Fitting a nanobody to a DUF4286 family protein

A site built from helices and strands poses a mixed chemical problem. Its nonpolar side chains favor burial, while its charged and polar groups need new partners when they lose their water. The target here was a DUF4286 family protein from Silvanigrella, possibly a single domain of it, and the binder was a nanobody of 121 residues.

Target sequence: MILYEVTCILKEKKIEEDFVKYMTTKHVKEVFDTGCFFNASFIKTENPLIYRSSYFVKNKELLDNYVSNFAPKLRQDVINKFSEGAIEFQRTVCEVLFHDSI

Starting nanobody: QVQLQESGGGLVQAGGSLRLSCAASGRTDSIYTMGWFRQAPGTEREFVAAIIWSSGNTYYADSVKGRFTISIDKAKNTVYLQMNSLKPEDTAVYYCAADGIGYSGPSGYYWGQGTQVTVSS

Modelled complex:
């Protein structure tokens, strides 16, 4: 089981409200609706202007399929909405060594 | 940072072949995927092909399946696009793109400057 996580660093406070609205009402759901992930969350960190999208994926094949076939358009949609350079993205891929849920 | 340099574009007749290269330099140790996109005048940039750096698994747009082949040489940090049976509709600027784990940057990709491919009828 893999955790795919995207850290979003906003370069200006003025886009924050629109960014959070876009992510929570549209973008994260579109990522989930690709069928590649079985869980999706959008997270506000304690650091100002830093957010995360966290996605659980069953295996690397599904993640590779997402990154190759879906991510190009979905990433371009964010750039079209907020202009290039307004948001920095950092992507991490983690193996889940322990998982427990309610 | 990752720097990407494309080469191998040019003019070719329909039915012909070209091989594009994209050399990566800088922080290449965290590359996850490399791929090719293309953009014709007046259109949005479209996905062509991608390869997963660790596994060598390949992915293609439907319009190029069976005609184009993506491959890597990890020792040279280079991705190739072999384009066979070229059609006039393949005419575009071809961009190399890289996606990396732990990269921080704009747009979600690092991009090359592009190489022109022109297919005459």
């Amino acid at each position: 089981m893999i955790l795919y996580e995207v850290t979003c660093i906003l370069k200006e406070k003025k886009i924050e409200e629109d960014f959070v609205k876009y992510m929570t009402t549209k973008h994260v759901k579109e990522v989930f609706d690709t069928g590649c992930f079985f869980n999706a969350s959008f997270i506000k960190t304690e650091n100002p202007l830093i957010y995360r999208s966290s996605y659980f994926v069953k295996n690397k094949e599904l993640l590779d399929n997402y990154v190759s076939n879906f991510a190009p358009k979905l990433r371009q949609d964010v750039i079209n909405k907020f202009s290039e350079g307004a948001i920095e993205f950092q992507r991490t891929v983690c193996e889940v060594l322990f998982h427990d849920s309610i | 940072q990752v720097q990407l340099q494309e080469s191998g574009g040019g003019l070719v007749q329909a039915g012909g072949s070209l091989r594009l290269s994209c050399a990566a330099s800088g922080r290449t140790d965290s590359i996850y995927t490399m791929g090719w996109f293309r953009q014709a005048p007046g259109t949005e940039r479209e996905f062509v092909a991608a390869i997963i750096w660790s596994s060598g698994n390949t992915y293609y747009a439907d319009s190029v399946k069976g005609r184009f082949t993506i491959s890597i040489d990890k020792a040279k940090n280079t991705v190739y696009l072999q384009m066979n049976s070229l059609k006039p509709e393949d005419t575009a600027v071809y961009y190399c793109a890289a996606d990396g784990i732990g990269y921080s940057g704009p747009s979600g990709y690092y991009w090359g400057q592009g190489t022109q491919v022109t297919v005459s009828s």

All structures and effects on binding were computed estimates, and none was measured. Residues are numbered sequentially along each chain, without an antibody numbering scheme. At each step a script edited the best design so far, called the incumbent, and the variant was compared with it.

The first step combined T33I/D99R/S107I, in the binder's CDR1 and CDR3 loops, and the predicted change in binding was a decrease. Neither the start nor the variant could be placed reliably on the target, so no contact explained the difference. The start remained the incumbent.

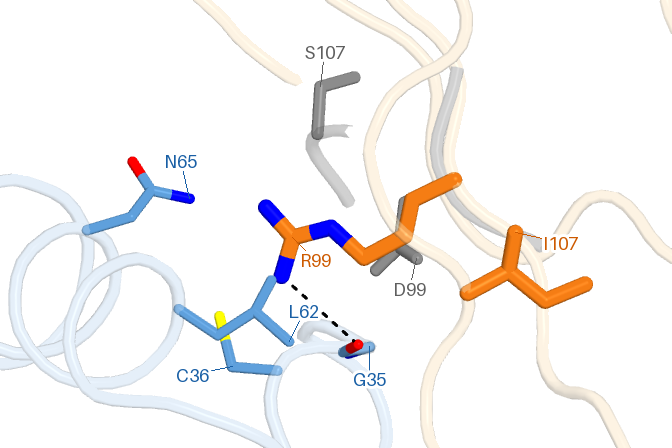
D99R and S107I near target G35, C36, L62 and N65, with the old binder laid onto the new pose, old side chains gray, new ones orange and target residues blue. Here and below, any dashes link polar atoms that lie close in one sampled model; the text follows the consensus of the predictions, so the two can differ.

Carrying Y59S/S104R, the binder was expected to attach far more firmly. A defined pose emerged, in which S59 in CDR2 hydrogen-bonded to the backbone of the target's helical S68. R104 in CDR3 lay against target I9 and Q90 and formed a salt bridge with E88, despite the like charge of K11 nearby. A small polar group at the helix and a long cation at the strands both seemed apt, though their contributions could not be separated. This design became the incumbent.

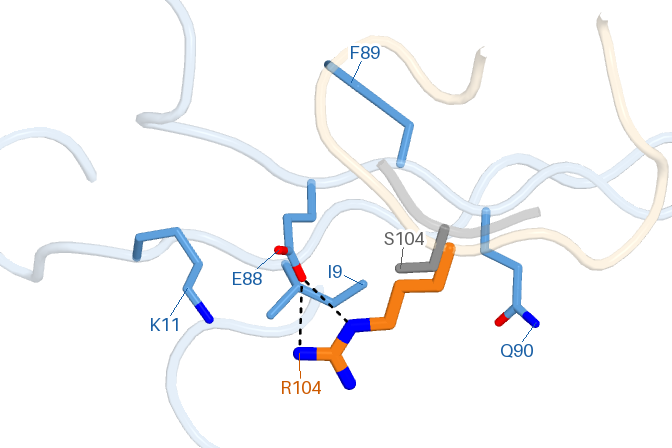
S104R with target I9, K11, E88, F89 and Q90.

Variant S59T/Y109E had far lower predicted affinity and no dependable pose. Threonine added a methyl group where serine had fitted against target S68, and glutamate replaced a CDR3 tyrosine that had both leaned on and hydrogen-bonded to target R75. Either edit could have been responsible, and both were dropped.

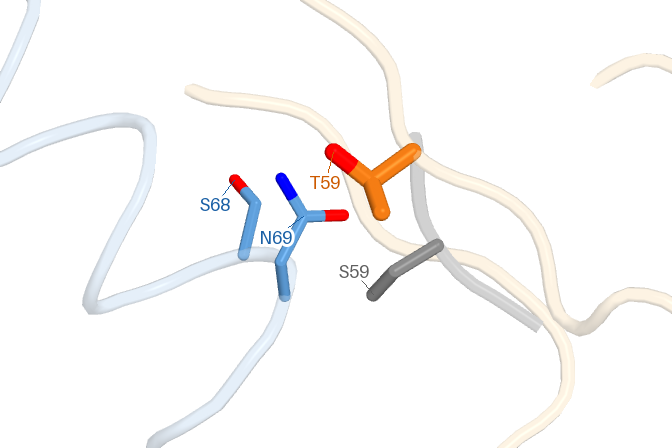
S59T with target S68 and N69.

With Y32L applied, modelled binding was greatly reduced and the pose became uncertain. The CDR1 tyrosine had rested on target K60, L63 and V67 while hydrogen-bonding to D64. Leucine offered neither the flat ring nor the hydroxyl, suggesting that this helical patch needed more than a nonpolar side chain. Y32 stayed.

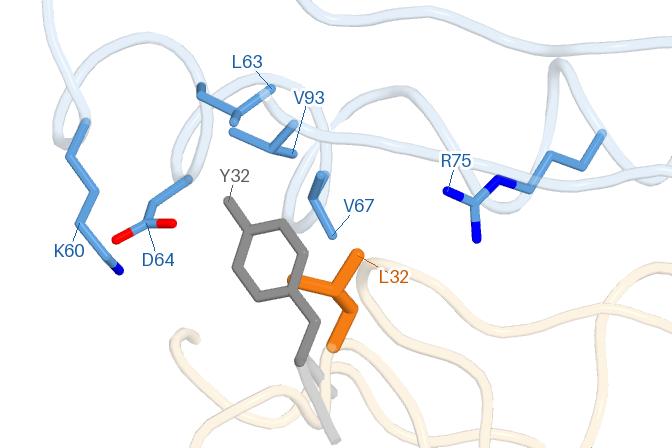
Y32L with target K60, L63, D64, V67, R75 and V93.

Adding S107K in CDR3 was predicted to make binding tighter. Serine had touched target I79 and made a backbone hydrogen bond to R91, whereas lysine lay against E84. A positive charge plausibly suited that acidic neighbor, although no salt bridge appeared. Elsewhere, binder T33 gained contact with target V67 and binder F37 with P72, while binder I101 left V93, so the benefit may have been distributed. K107 was carried forward.

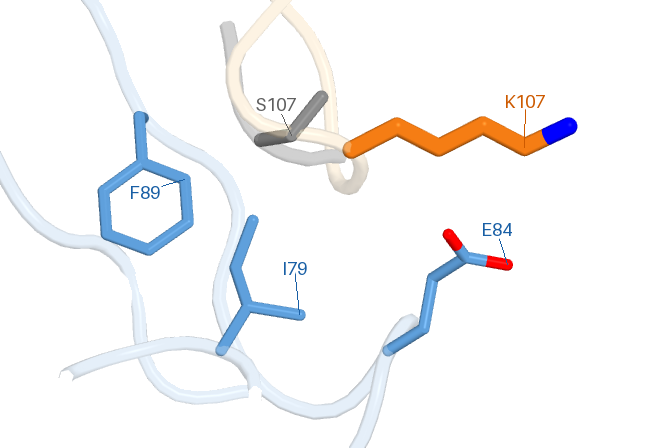
S107K with target I79, E84 and F89.

In the R104S/G105S variant, the modelled association was far weaker than in the incumbent. Arginine's packing on target Q90 gave way to a serine hydrogen bond with E88. Position 105 still paired backbone to backbone with target F89, but binder Y103 lost its similar pairing with R91. The new hydrogen bond apparently did not compensate, and neither edit was kept.

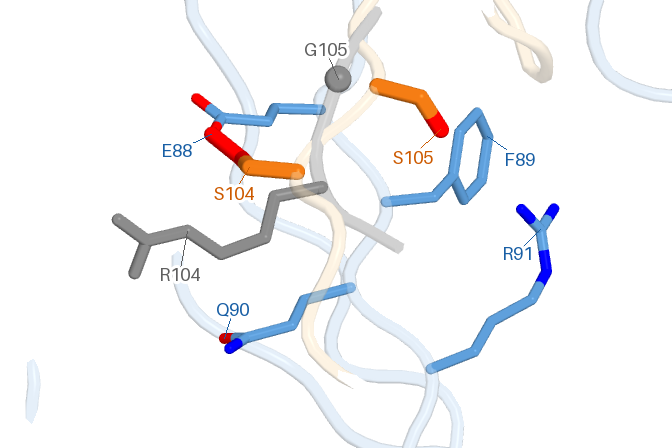
R104S and G105S with target E88, F89, Q90 and R91.

For S54R in CDR2, the predicted change in binding was a large decrease, with no reliable placement. Serine had only grazed target K60. Arginine may have brought too much bulk or positive charge toward that lysine in this pose, but the contacts did not settle the matter. The incumbent stood.

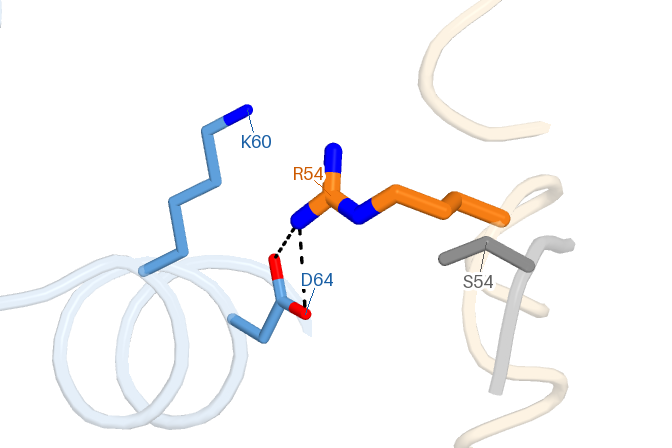
S54R with target K60 and D64.

Carrying G105S/K107S, the binder was expected to attach less firmly. Position 107 returned from target E84 to I79, and S105 kept the backbone pairing with F89, while binder D99 lost a salt bridge to target R91. Since the variant reversed an earlier gain, G105S could not be blamed alone. It was set aside.

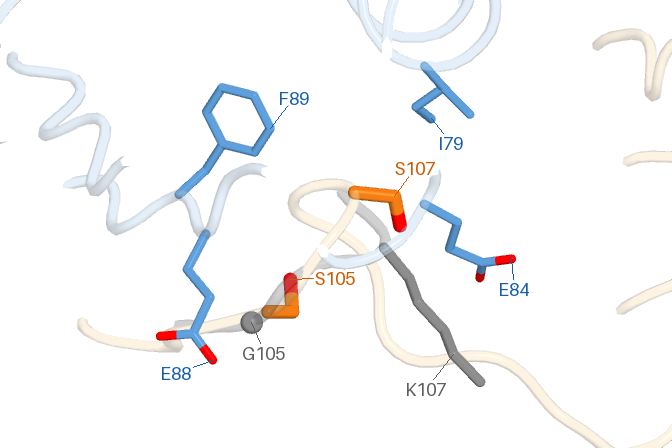
G105S and K107S with target I79, E84, E88 and F89.

Variant Y32A/T33V/I52T had much lower computed affinity and could not be docked with confidence. All the replaced residues had faced the same target helix: Y32 at K60, D64 and V67, T33 at V67, and I52 at D64 and S68. Losing the ring and shortening the isoleucine probably left that surface poorly covered. The edits were discarded.

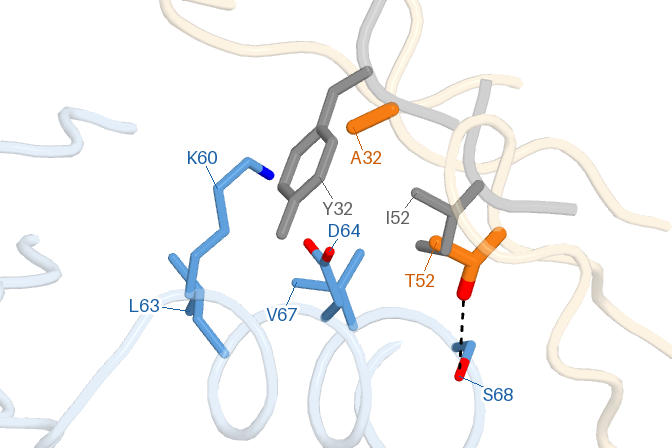
Y32A and I52T with target K60, L63, D64, V67 and S68.

With Y32Q/G105H applied, predicted binding was reduced. Glutamine still touched target V67 but lost tyrosine's contacts with K60 and D64, including the hydrogen bond. Histidine preserved the backbone pairing with target F89 and added packing and a side-chain hydrogen bond there, yet binder D99 and Y103 both lost their bonds to target R91. The local gains seemed insufficient, and the incumbent was retained.

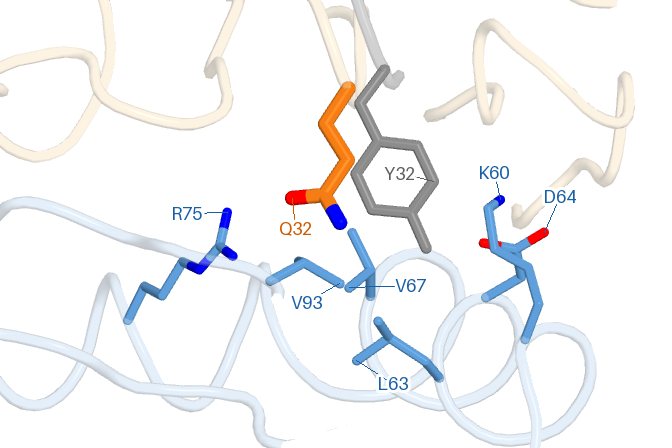
Y32Q with target K60, L63, D64, V67, R75 and V93.

Adding S54R/G100I/K107N was predicted to make binding far tighter, and the pose shifted. N107 gave up lysine's contact with target E84, settled against I79, and bonded through its backbone to I87 and R91. In the framework, binder F37 reached target I79 and binder R45 made a backbone hydrogen bond to Q76. R54 only brushed target K60, and I100, replacing a CDR3 glycine without lasting contacts, only brushed R91.

Among the edited residues, N107 made the clearest new contacts, but no variant isolated it. S54R had fared badly alone, so its effect apparently depended on the accompanying edits or the new pose. All three edits entered the incumbent.

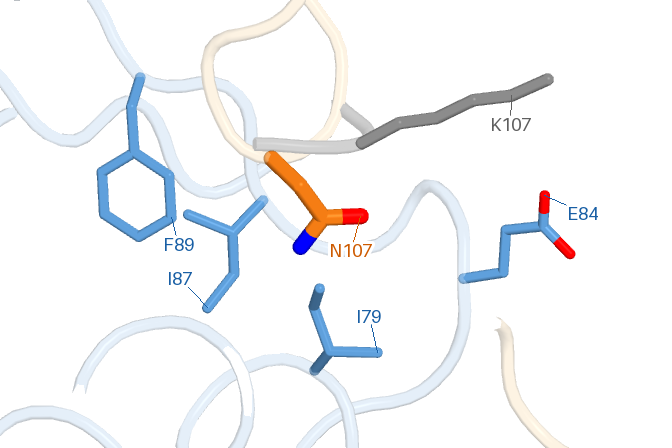
K107N with target I79, E84, I87 and F89.

In the Y109Q variant, the computed association was far weaker. Tyrosine had hydrogen-bonded to target R75, which glutamine scarcely reached. The salt bridge from binder D99 to target R91 and the pairing of binder N107 with I87 also disappeared. The long, rigid tyrosine may therefore have steadied its loop as well as meeting the arginine, and it was kept.

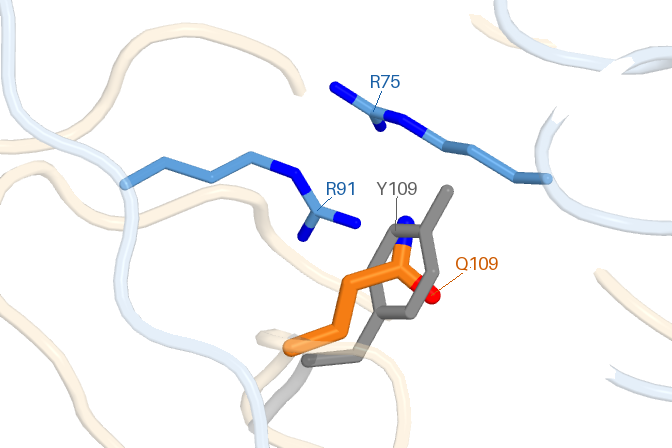
Y109Q with target R75 and R91.

For G105D, the predicted change in binding was a large decrease. Aspartate kept the backbone pairing with target F89 and even gained a salt bridge to R91. However, framework residues F37, R45 and F47 lost their contacts with target I79, E84 and Q76, respectively. A side chain here may have disturbed the seating of the binder, consistent with the losing serine and histidine variants. Glycine remained.

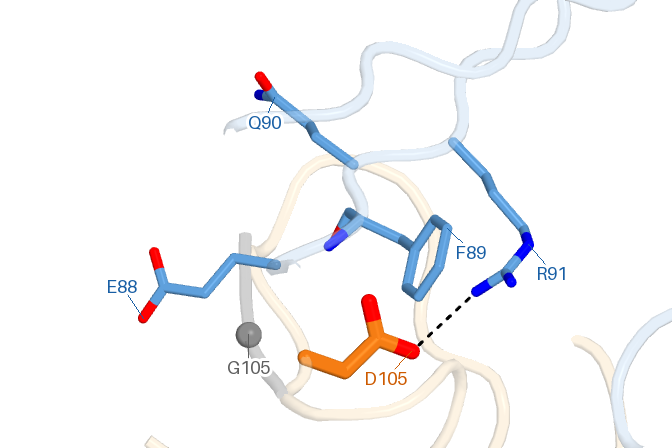
G105D with target E88, F89, Q90 and R91.

Carrying G102Y/R104S, the binder was expected to attach far less firmly, and no convincing pose was found. G102 in CDR3 had bonded through its backbone to target Q90 and R91, while R104 had covered I9, E88 and Q90 and paired with the E88 charge. The variant added bulk at one strand contact and removed reach at the other. It was not adopted.

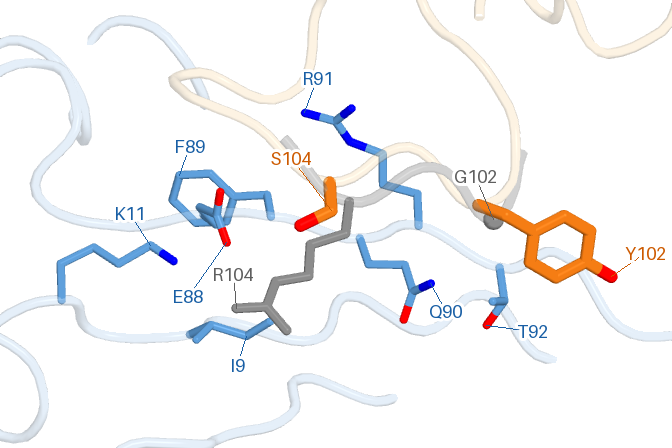
G102Y and R104S with target I9, K11, E88, F89, Q90, R91 and T92.

Variant T33I/S59M/G108R had far lower predicted affinity and no settled pose. T33 had been marginal at target V67, but methionine removed the S59 hydroxyl that met the S68 backbone. Arginine at 108 in CDR3 put a large cation where glycine had bonded to target R91. Crowding or repulsion was plausible, though unproven, and the incumbent held.

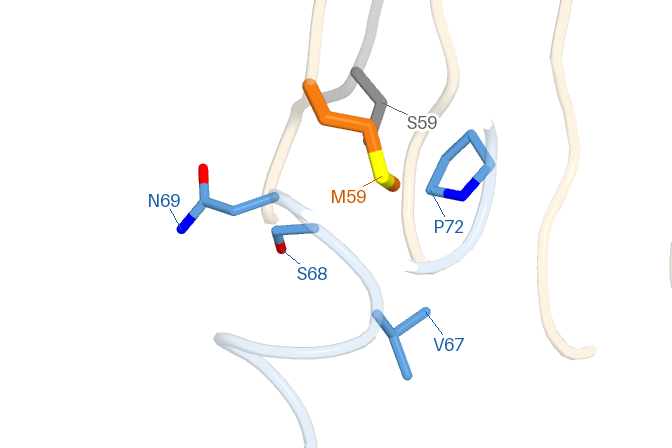
S59M with target V67, S68, N69 and P72.

With I52V/S59D/G102M applied, modelled binding was sharply reduced and the placement became unreliable. Valine shortened the side chain lying on target D64 and V67, and methionine enlarged the glycine at the strand. Aspartate, normally unable to donate a hydrogen bond, was probably a poor substitute for serine at the target S68 backbone. None was carried forward.

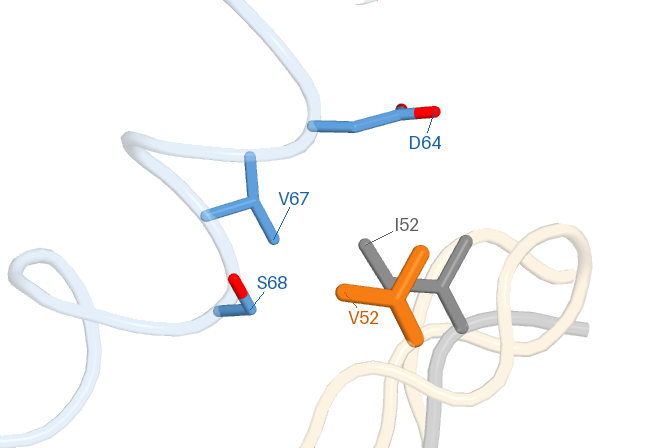
I52V with target D64, V67 and S68.

Adding I52R was predicted to make binding far weaker. Arginine formed a salt bridge with target D64 but gave up isoleucine's packing on V67. Binder F37 also left target I79, and binder R104 lost its packing on E88. An exposed ion pair, competing with water, was presumably worth less than the nonpolar fit it displaced. I52 stayed.

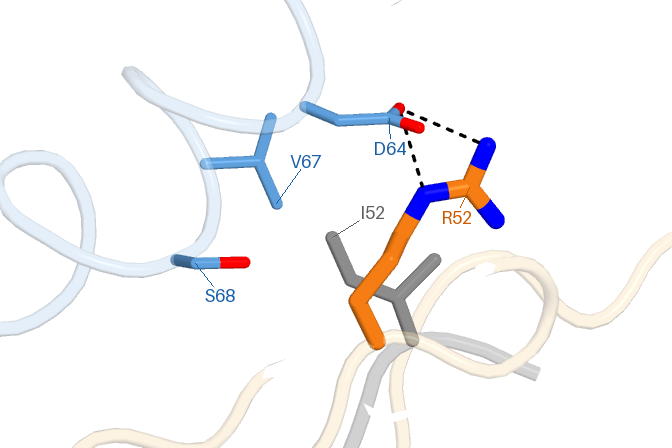
I52R with target D64, V67 and S68.

In the Y32E/S59W/G102Y variant, the predicted association was much weaker, with no trustworthy pose. Glutamate replaced the ring on target L63 and V67 and brought a like charge toward D64, while large aromatics replaced the small residues at target S68 and R91. Any of these could have contributed, and the variant was dropped.

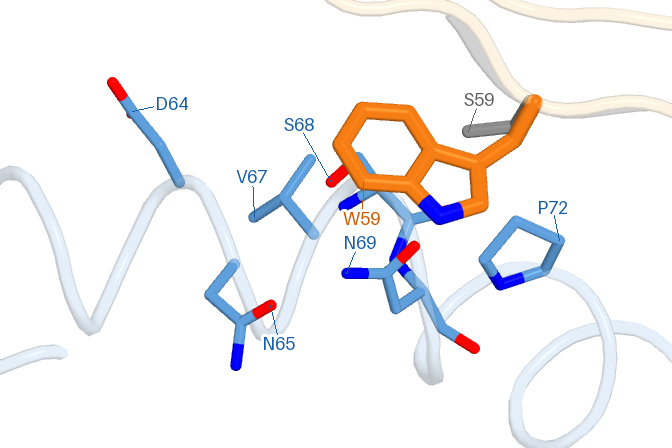
S59W with target D64, N65, V67, S68, N69 and P72, the variant laid onto the earlier design's pose.

For G102F, the predicted change in binding was a decrease. Phenylalanine retained the backbone bonds to target Q90 and R91 and added packing on T92. A ring could thus be accommodated, and the contacts did not explain the loss. Glycine may simply have suited the loop's conformation better, and it was kept.

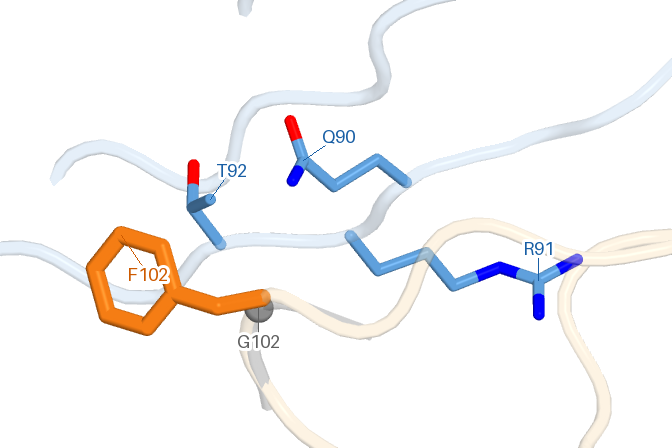
G102F with target Q90, R91 and T92.

The best design overall differed from the start by S54R/Y59S/G100I/S104R/S107N. It had a confidently modelled interface and was predicted to bind far better than the starting nanobody.

Final nanobody: QVQLQESGGGLVQAGGSLRLSCAASGRTDSIYTMGWFRQAPGTEREFVAAIIWRSGNTSYADSVKGRFTISIDKAKNTVYLQMNSLKPEDTAVYYCAADIIGYRGPNGYYWGQGTQVTVSS

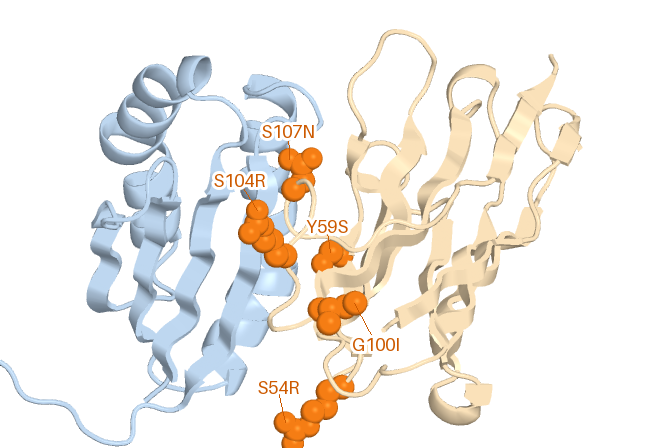
The whole final complex, with the target pale blue, the binder pale orange and the side chains that differ from the start as orange spheres.

Along the target's strands, the predictions favored backbone hydrogen bonds from binder G102, G105, N107 and G108 to target I87, F89, Q90 and R91. Glycine was preferred at 102 and 105, with the evidence at 108 less direct. Around those bonds, the favored design placed a long cation at 104 against target I9, E88 and Q90, a nonpolar I101 on V93, and an acidic D99 against R75 and R91.

Along the helices, the predictions favored tyrosine at binder 32 for target L63, D64 and V67, isoleucine at 52 for D64 and V67, a small hydroxyl at 59 for the S68 backbone, and tyrosine at 109 for R75. Framework F37, F47 and R45, never edited, completed the interface at target I79, P72, Q76 and E84. The predictions argued against replacing either tyrosine, enlarging those glycines, or gaining a salt bridge at the expense of existing packing.